Interviewer: The target is the SleB domain cell wall hydrolase from Magnetobacterium: MLLATTILCEAGGENELGKQAVAQVIMNRVSDKRKRYGNGLHEVILRKFAFSYLNKAGFEKAKKALATIFHHGEITDMAFQFLYNLQICPAVKGATHYFNPNLATPEWADSEQMKRIIQIGDHVFYEEL

The starting minibinder is: QGITPKEQLELRNRIDARFDAIEAIYDAMPDDSEDEAALDRAEELRAESFNIADELHFRLKAN

A model of the two together, with the target as the first chain:
Amino acid sequence: MLLATTILCEAGGENELGKQAVAQVIMNRVSDKRKRYGNGLHEVILRKFAFSYLNKAGFEKAKKALATIFHHGEITDMAFQFLYNLQICPAVKGATHYFNPNLATPEWADSEQMKRIIQIGDHVFYEEL
Amino acid sequence: QGITPKEQLELRNRIDARFDAIEAIYDAMPDDSEDEAALDRAEELRAESFNIADELHFRLKAN
Repeated sequence: MLLATTILCEAGGENELGKQAVAQVIMNRVSDKRKRYGNGLHEVILRKFAFSYLNKAGFEKAKKALATIFHHGEITDMAFQFLYNLQICPAVKGATHYFNPNLATPEWADSEQMKRIIQIGDHVFYEEL
Repeated sequence: QGITPKEQLELRNRIDARFDAIEAIYDAMPDDSEDEAALDRAEELRAESFNIADELHFRLKAN
């Protein structure tokens, strides 16, 4: 449910490929051999400032999302497939970061440590080298 | 292992109680608080809520 709720909050308005790309970014963070993003799914997602819906300001969004996620069987099934390595999103292989350029441009997007990969829907995906 | 409608409501109420406790923690904090212990406690309650949601999901799938 943690991965599924995160996909809903981060990419609920995106098409299926856009949701899969966000799921893949999270799984790439979980699989990071350098542990840069945390150790395991819970730490990767619950780390402070990783996902805004889990911050104090996002409390109401998180409450609503957890109440409604049981009505999103397509998202819960997708999360299960990614968690058990039954599905991948090859278009964002290695991606660890993304942002919506219509909302803001983060400082890390200009870093030489960040390699732009692709835009899918509203999100531009990057790999931290 | 399945779940009855009464048991489902009980799990949902346990999730709601944790979100009420999180809200109480945030309401007791000053604006722009740096109370790391309070924020860590709120994070633990969120993690517990997702663990309860996992039980609910697993048991719904078993029905």

Designer: Every structure and binding outcome here is a prediction from modeled complexes, not a measurement.

Interviewer: Say whether Glu23Ile, in the binder's first helix, raises predicted binding.

Designer: It doesn't; it lowers it sharply, so the starting design remains the running best. Glu23 rests against the target's Phe59, close to the like-charged Glu60. Isoleucine would remove that repulsion, yet the model finds no reliable way to dock the binder. The site may need a polar side chain.

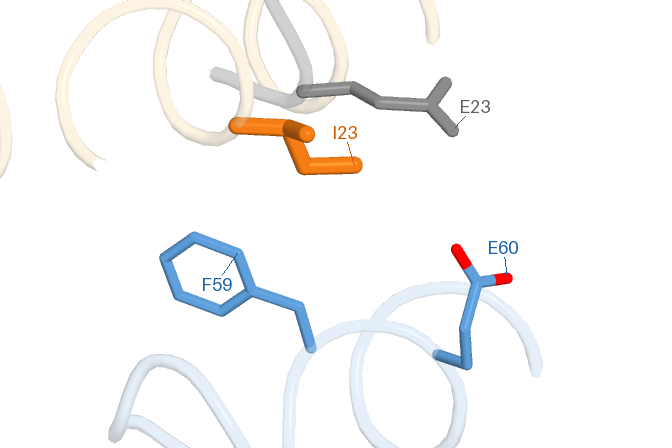
Glu23Ile beside the target's Phe59 and Glu60, with the old side chain gray, the new one orange and target residues blue. Only one of the repeated predictions is pictured each time, with dashes for its possible hydrogen bonds; the discussion ignores those that don't recur across predictions.

Interviewer: Is Tyr26Phe something I'd regret ordering, binding-wise?

Designer: Not really; predicted binding is about unchanged, and Tyr26 stays. Both rings lie against the target's Lys56 and Phe59, and phenylalanine adds contact with Asn55 and a backbone hydrogen bond to Lys56. Among other shifts, the binder's Glu23 gains a salt bridge to the target's Lys63, while its Arg46 loses a hydrogen bond to the target's Asn55 backbone. The hydroxyl seems dispensable.

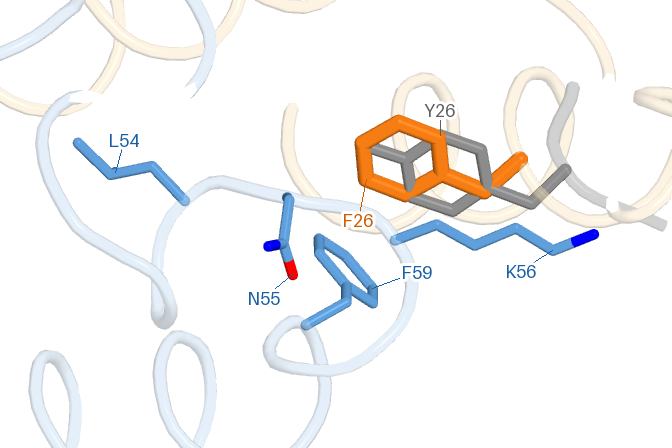
Tyr26Phe with the target's Leu54, Asn55, Lys56 and Phe59.

Interviewer: Statement: Tyr26Leu would impair recognition of the target. True?

Designer: True, predicted recognition suffers badly, and we keep tyrosine. No convincing complex forms. Since phenylalanine is tolerated, the target's Lys56 and Phe59 probably need a broad aromatic face, which leucine lacks.

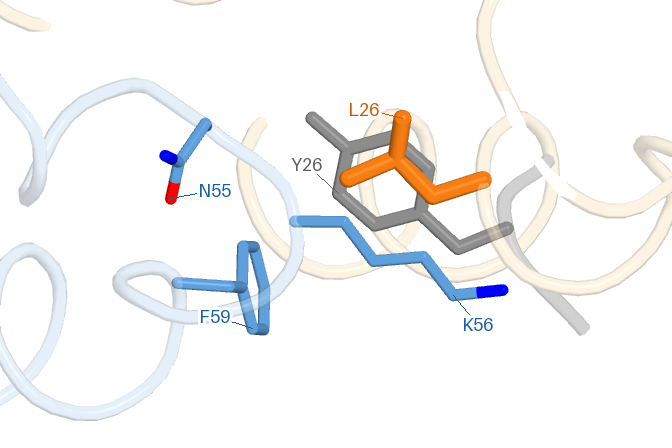
Tyr26Leu with the target's Asn55, Lys56 and Phe59.

Interviewer: Does Glu43Arg, in the second helix, raise predicted binding?

Designer: It does, greatly, and it joins the running best. Glu43 touches the target's Leu46, whereas arginine lies along Lys48. The binder's Glu23 gains the bridge to the target's Lys63, while its Phe19 loses the target's Ala62 and its Arg46 loses a hydrogen bond to the target's Leu54 backbone. That hardly explains so large a gain, since the same bridge appears with Tyr26Phe. Arginine may help by offsetting the many acidic residues in its own helix.

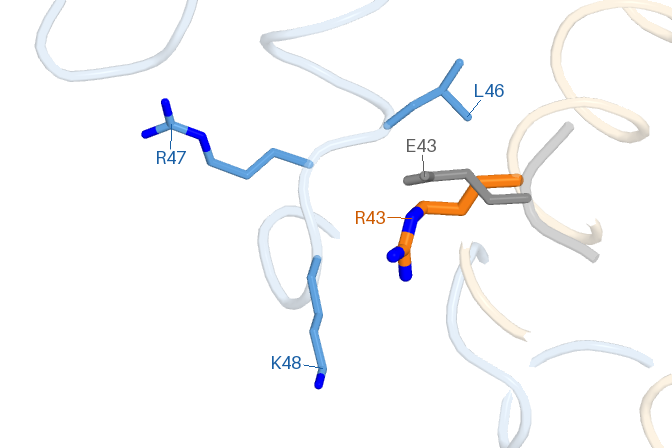
Glu43Arg with the target's Leu46, Arg47 and Lys48.

Interviewer: Would I regret ordering Asp27Asn?

Designer: Probably; predicted binding gets worse, so Asp27 stays. Neither side chain at this first-helix position holds a lasting contact with the target. The binder's Phe19 and Phe50 pick up some packing, but its Glu23 loses the bridge to the target's Lys63. Any effect of removing the charge seems indirect.

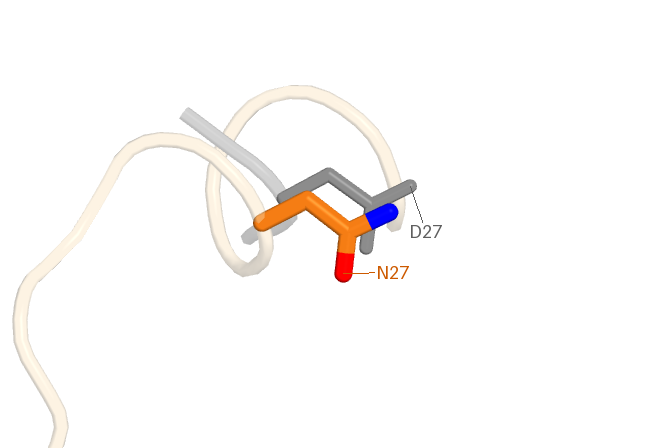
Asp27Asn, with no target residue near enough to draw.

Interviewer: Statement: Leu56Ile would impair recognition. True?

Designer: True, and severely, by prediction, so it is dropped. Leu56, late in the second helix, sits against the target's Phe70, and with isoleucine there is no trustworthy bound arrangement. The two are equally large, but isoleucine branches next to the backbone, so shape may matter here.

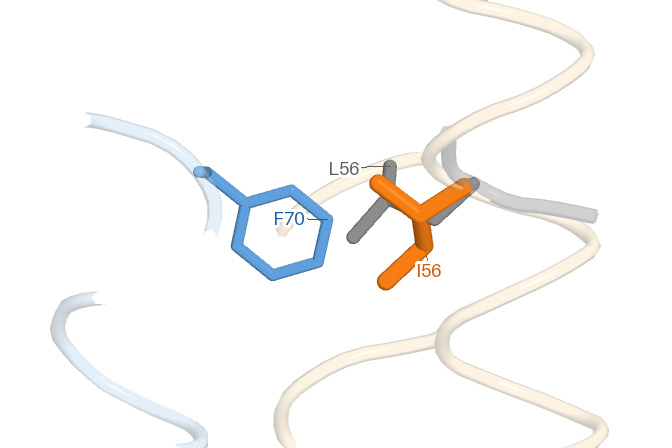
Leu56Ile beside the target's Phe70.

Interviewer: Say whether Glu36Arg raises predicted binding.

Designer: It doesn't; it lowers it drastically, and Glu36 stays. This glutamate, early in the second helix, forms a salt bridge with Lys48 in a target loop. With arginine, the model cannot place the binder with any certainty, plausibly because attraction becomes repulsion.

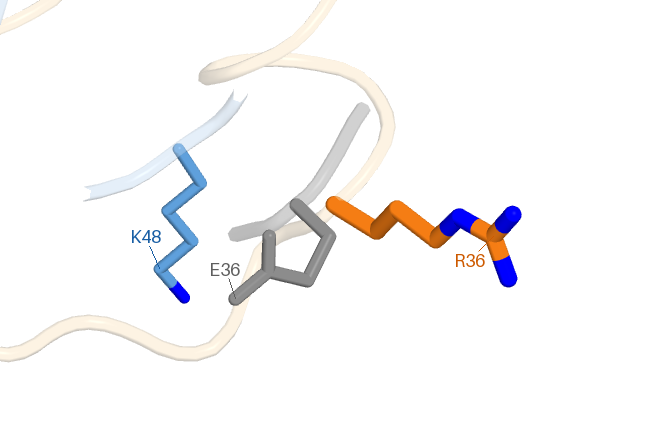
Glu36Arg beside the target's Lys48.

Interviewer: Is Asp54Ser a swap I'd regret?

Designer: Probably; predicted binding gets much worse, so we keep aspartate. Asp54, in the second helix, touches the target's Met1 and hydrogen-bonds to its backbone. Serine yields no dependable complex. Shorter and uncharged, it presumably cannot hold the start of the target chain in the same way.

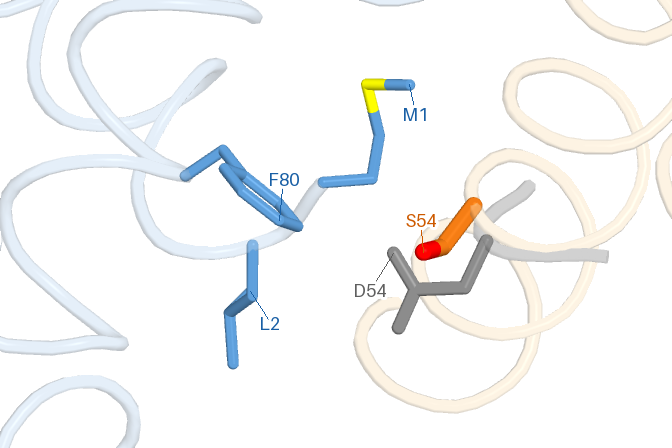
Asp54Ser with the target's Met1, Leu2 and Phe80.

Interviewer: Statement: Leu56Tyr would impair recognition. True?

Designer: True, predicted recognition is heavily impaired, and leucine stays. A ring might seem a natural partner for the target's Phe70, but no credible docking emerges. With isoleucine also failing, this spot appears to suit leucine's particular size and shape.

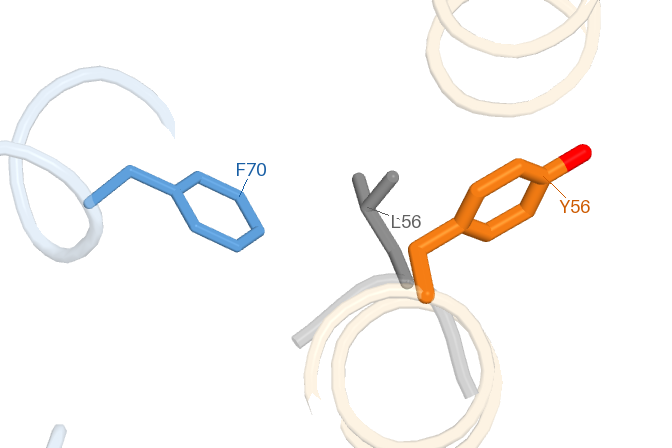
Leu56Tyr beside the target's Phe70.

Interviewer: Does Ile15Phe raise predicted binding?

Designer: It doesn't; it lowers it, and we leave it behind. Ile15, in the first helix, only grazes the target's Leu66. Phenylalanine makes fuller contact there, but the binder's Leu60 comes away from the target's Phe70. The extra bulk may gain one contact at the expense of the neighboring fit.

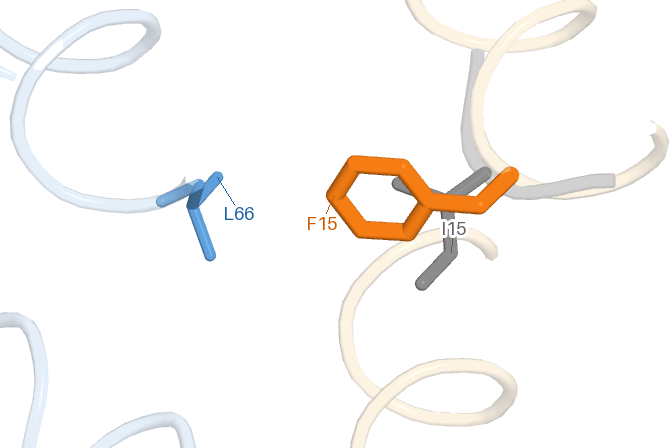
Ile15Phe beside the target's Leu66.

Interviewer: Would I regret ordering Glu23Asp?

Designer: No, it improves predicted binding, and the running best now carries it alongside Glu43Arg. Like glutamate, aspartate touches the target's Phe59, sits near Glu60 and bridges to Lys63. Elsewhere, the binder's Arg46 gains contact with the target's Phe59, and its Ala53 with the target's Phe70. The shorter acid may let the helices settle closer while keeping the charge pair.

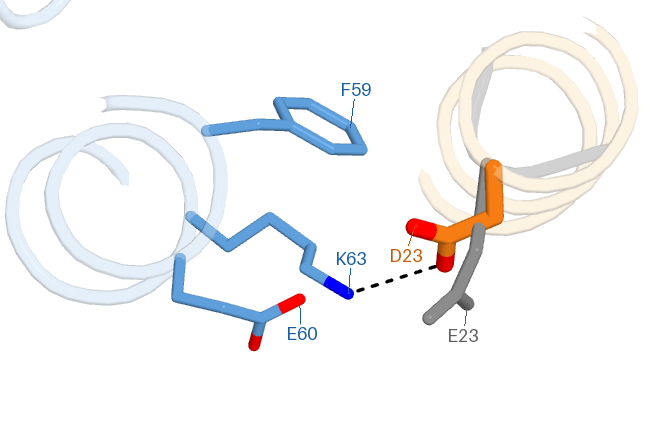
Glu23Asp with the target's Phe59, Glu60 and Lys63.

Interviewer: Statement: Ala47Lys would impair recognition. True?

Designer: Not true; predicted recognition stays about steady, and the swap isn't adopted. Ala47, midway along the second helix, just brushes the target's Leu46. Lysine stretches across both His42 and Leu46, so there is room, but contact from a long, flexible side chain apparently earns little.

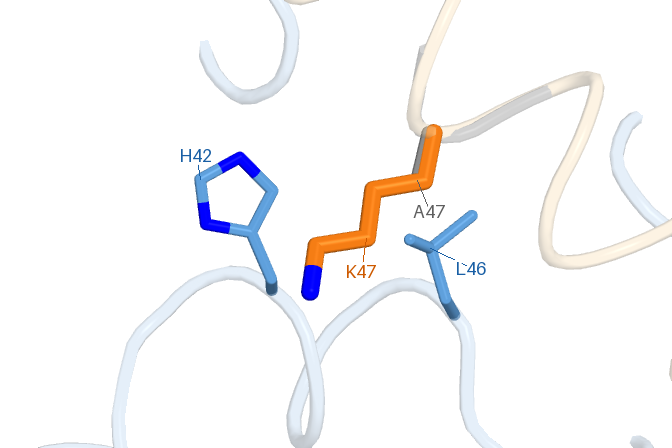
Ala47Lys with the target's His42 and Leu46.

Interviewer: Say whether Asp23Val raises predicted binding.

Designer: It doesn't; it lowers it steeply, so Asp23 stays. As with isoleucine, the model reaches no settled complex. Both are nonpolar, branch next to the backbone and cannot pair with the target's Lys63. An acid seems to suit this site despite the target's nearby Glu60.

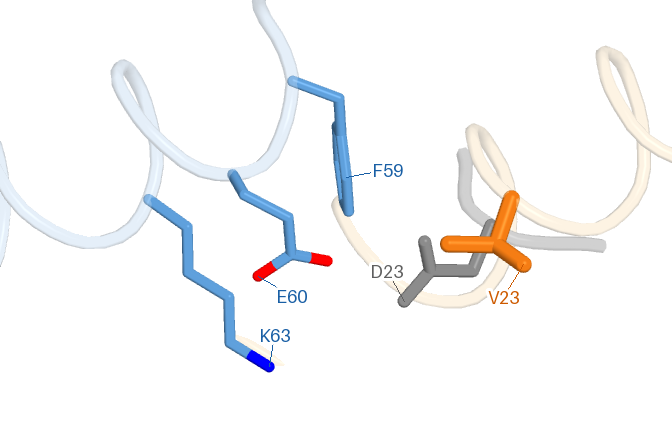
Asp23Val with the target's Phe59, Glu60 and Lys63.

Interviewer: Is Phe19Ile something I'd regret ordering?

Designer: Probably; predicted binding gets far worse, and we keep the ring. From the first helix, Phe19 spans Phe59, Lys63 and Leu66 along one face of a target helix. Isoleucine leaves the docking uncertain, likely because it cannot cover that stretch.

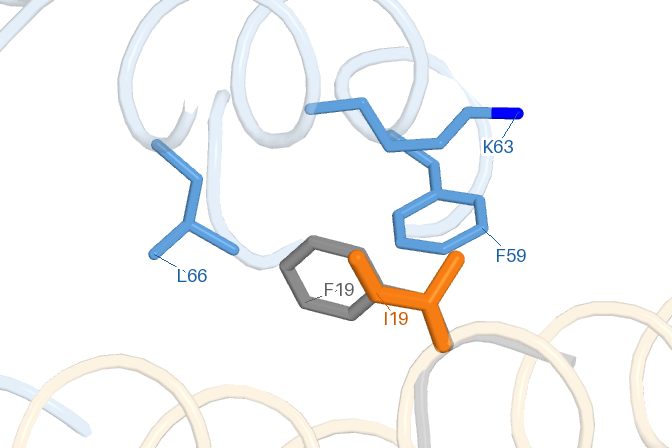
Phe19Ile with the target's Phe59, Lys63 and Leu66.

Interviewer: Statement: His57Val would impair recognition. True?

Designer: True, predicted recognition falls a long way, so His57 stays. Near the end of the second helix, it nestles against the target's Met1, Thr76 and Phe80. Valine trades those for Phe70, and the binder's Phe50 and Ala53 also lose the target's Met1. New contacts appear at the binder's Ile15, Leu39 and Arg43, but they don't seem to compensate for the looser hold on the target's first residue.

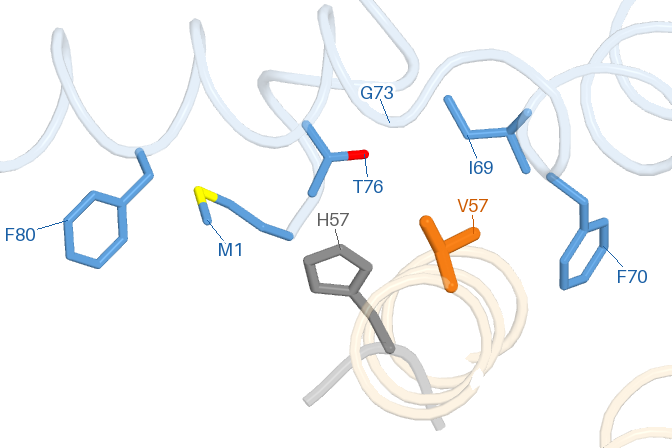
His57Val with the target's Met1, Ile69, Phe70, Gly73, Thr76 and Phe80.

Interviewer: Does Ala53Leu raise predicted binding?

Designer: It doesn't; it lowers it, and alanine stays. Both side chains touch the target's Met1 and Phe70, so leucine finds no new partner. One turn along the helix, the binder's His57 shifts from the target's Phe80 to Phe70. That suggests crowding in a space alanine already fills.

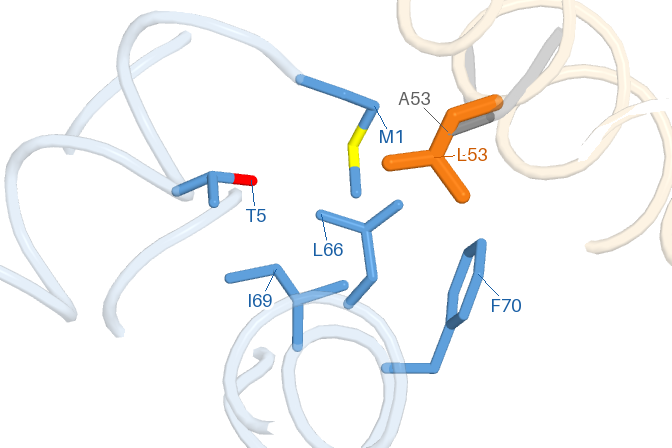
Ala53Leu with the target's Met1, Thr5, Leu66, Ile69 and Phe70.

Interviewer: Would I regret Asn51Asp?

Designer: Not really; predicted binding is essentially unchanged, and Asn51 is retained. Either side chain only skims the target's His42 from the second helix. The added charge is probably too peripheral to matter.

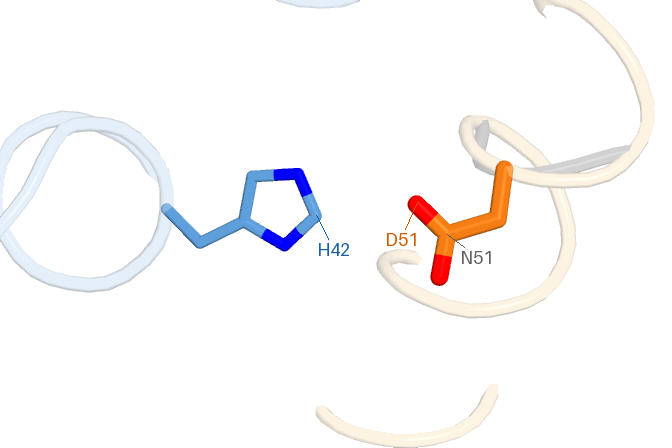
Asn51Asp beside the target's His42.

Interviewer: Statement: Ala47Ser would impair recognition. True?

Designer: Not true; recognition is predicted to improve, and the swap enters the running best. Where alanine hardly reaches the target's Leu46, serine hydrogen-bonds to His42, and the binder's neighboring Arg46 now lies against the target's Leu46. Given lysine's flat result, a well-placed hydroxyl seems worth more here than extra surface.

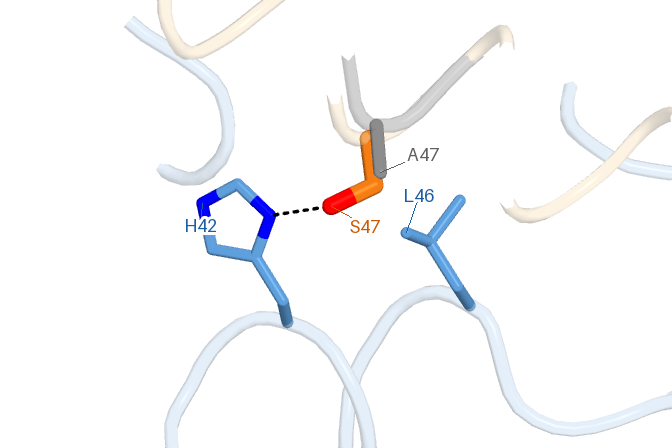
Ala47Ser with the target's His42 and Leu46.

Interviewer: Say whether His57Ile raises predicted binding.

Designer: It doesn't; it lowers it dramatically, and histidine stays. Isoleucine is larger than valine, yet gives no believable complex. Together they suggest that the site formed by the target's Met1, Thr76 and Phe80 prefers histidine's flat, polar ring to a branched hydrocarbon.

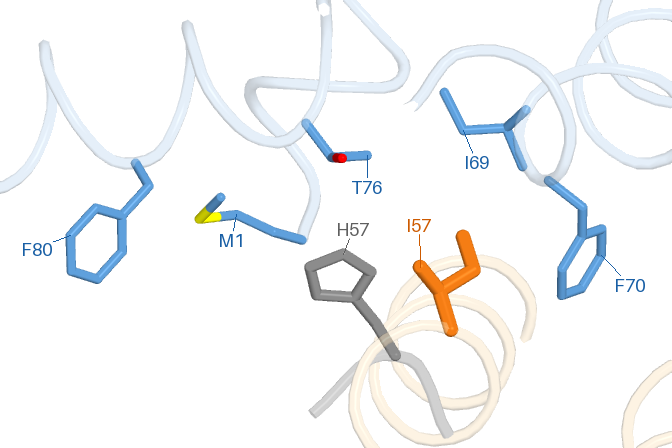
His57Ile with the target's Met1, Ile69, Phe70, Thr76 and Phe80.

Interviewer: Where does that leave the design?

Designer: The overall best carries Glu23Asp/Glu43Arg/Ala47Ser. It is predicted to bind far better than the start, with a confidently modeled interface. Its sequence is: QGITPKEQLELRNRIDARFDAIDAIYDAMPDDSEDEAALDRARELRSESFNIADELHFRLKAN

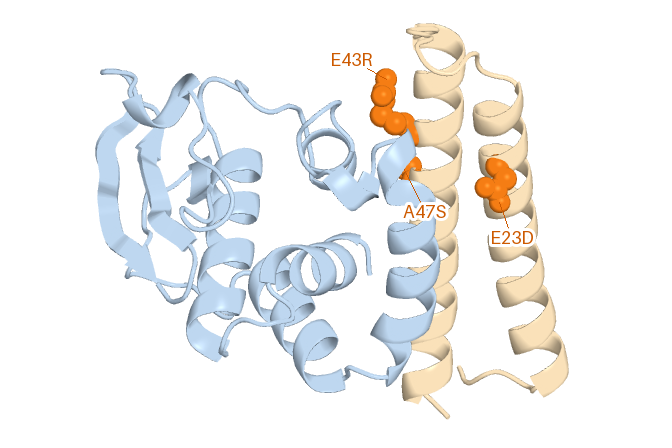
The whole final complex, with the target pale blue, the binder pale orange and the side chains that differ from the start as orange spheres.

Interviewer: What does this target want from a binder?

Designer: The predictions favor two helices covering its nonpolar patches with closely fitted side chains. On the first, they favor aromatic rings at 19 and 26 around the target's Phe59. On the second, they favor a small residue at 53, leucine at 56 against the target's Phe70, and histidine at 57 against its Met1, Thr76 and Phe80.

Among polar contacts, they favor acids at 23 and 36 facing the target's Lys63 and Lys48, with aspartate preferred at 23. They also favor Asp54 at the backbone of the target's Met1 and Ser47 at its His42. Arginine is strongly favored at 43, though it holds no steady target contact in the final model.

Several untested binder residues also carry the modeled interface. Phe50 covers the target's Met1, Leu2, Thr5 and Leu66, and Arg46 hydrogen-bonds to the backbone of its Tyr53 and Asn55. Ile22, Phe58 and Leu60 meet the target's Phe59, Phe80 and Phe70 respectively, and Lys61 pairs with its Asp77.

The predictions argue against replacing the rings at 19, 26 or 57 with branched hydrocarbons, reshaping Leu56, adding bulk at 15 or 53, or giving up the acids at 23, 27, 36 and 54.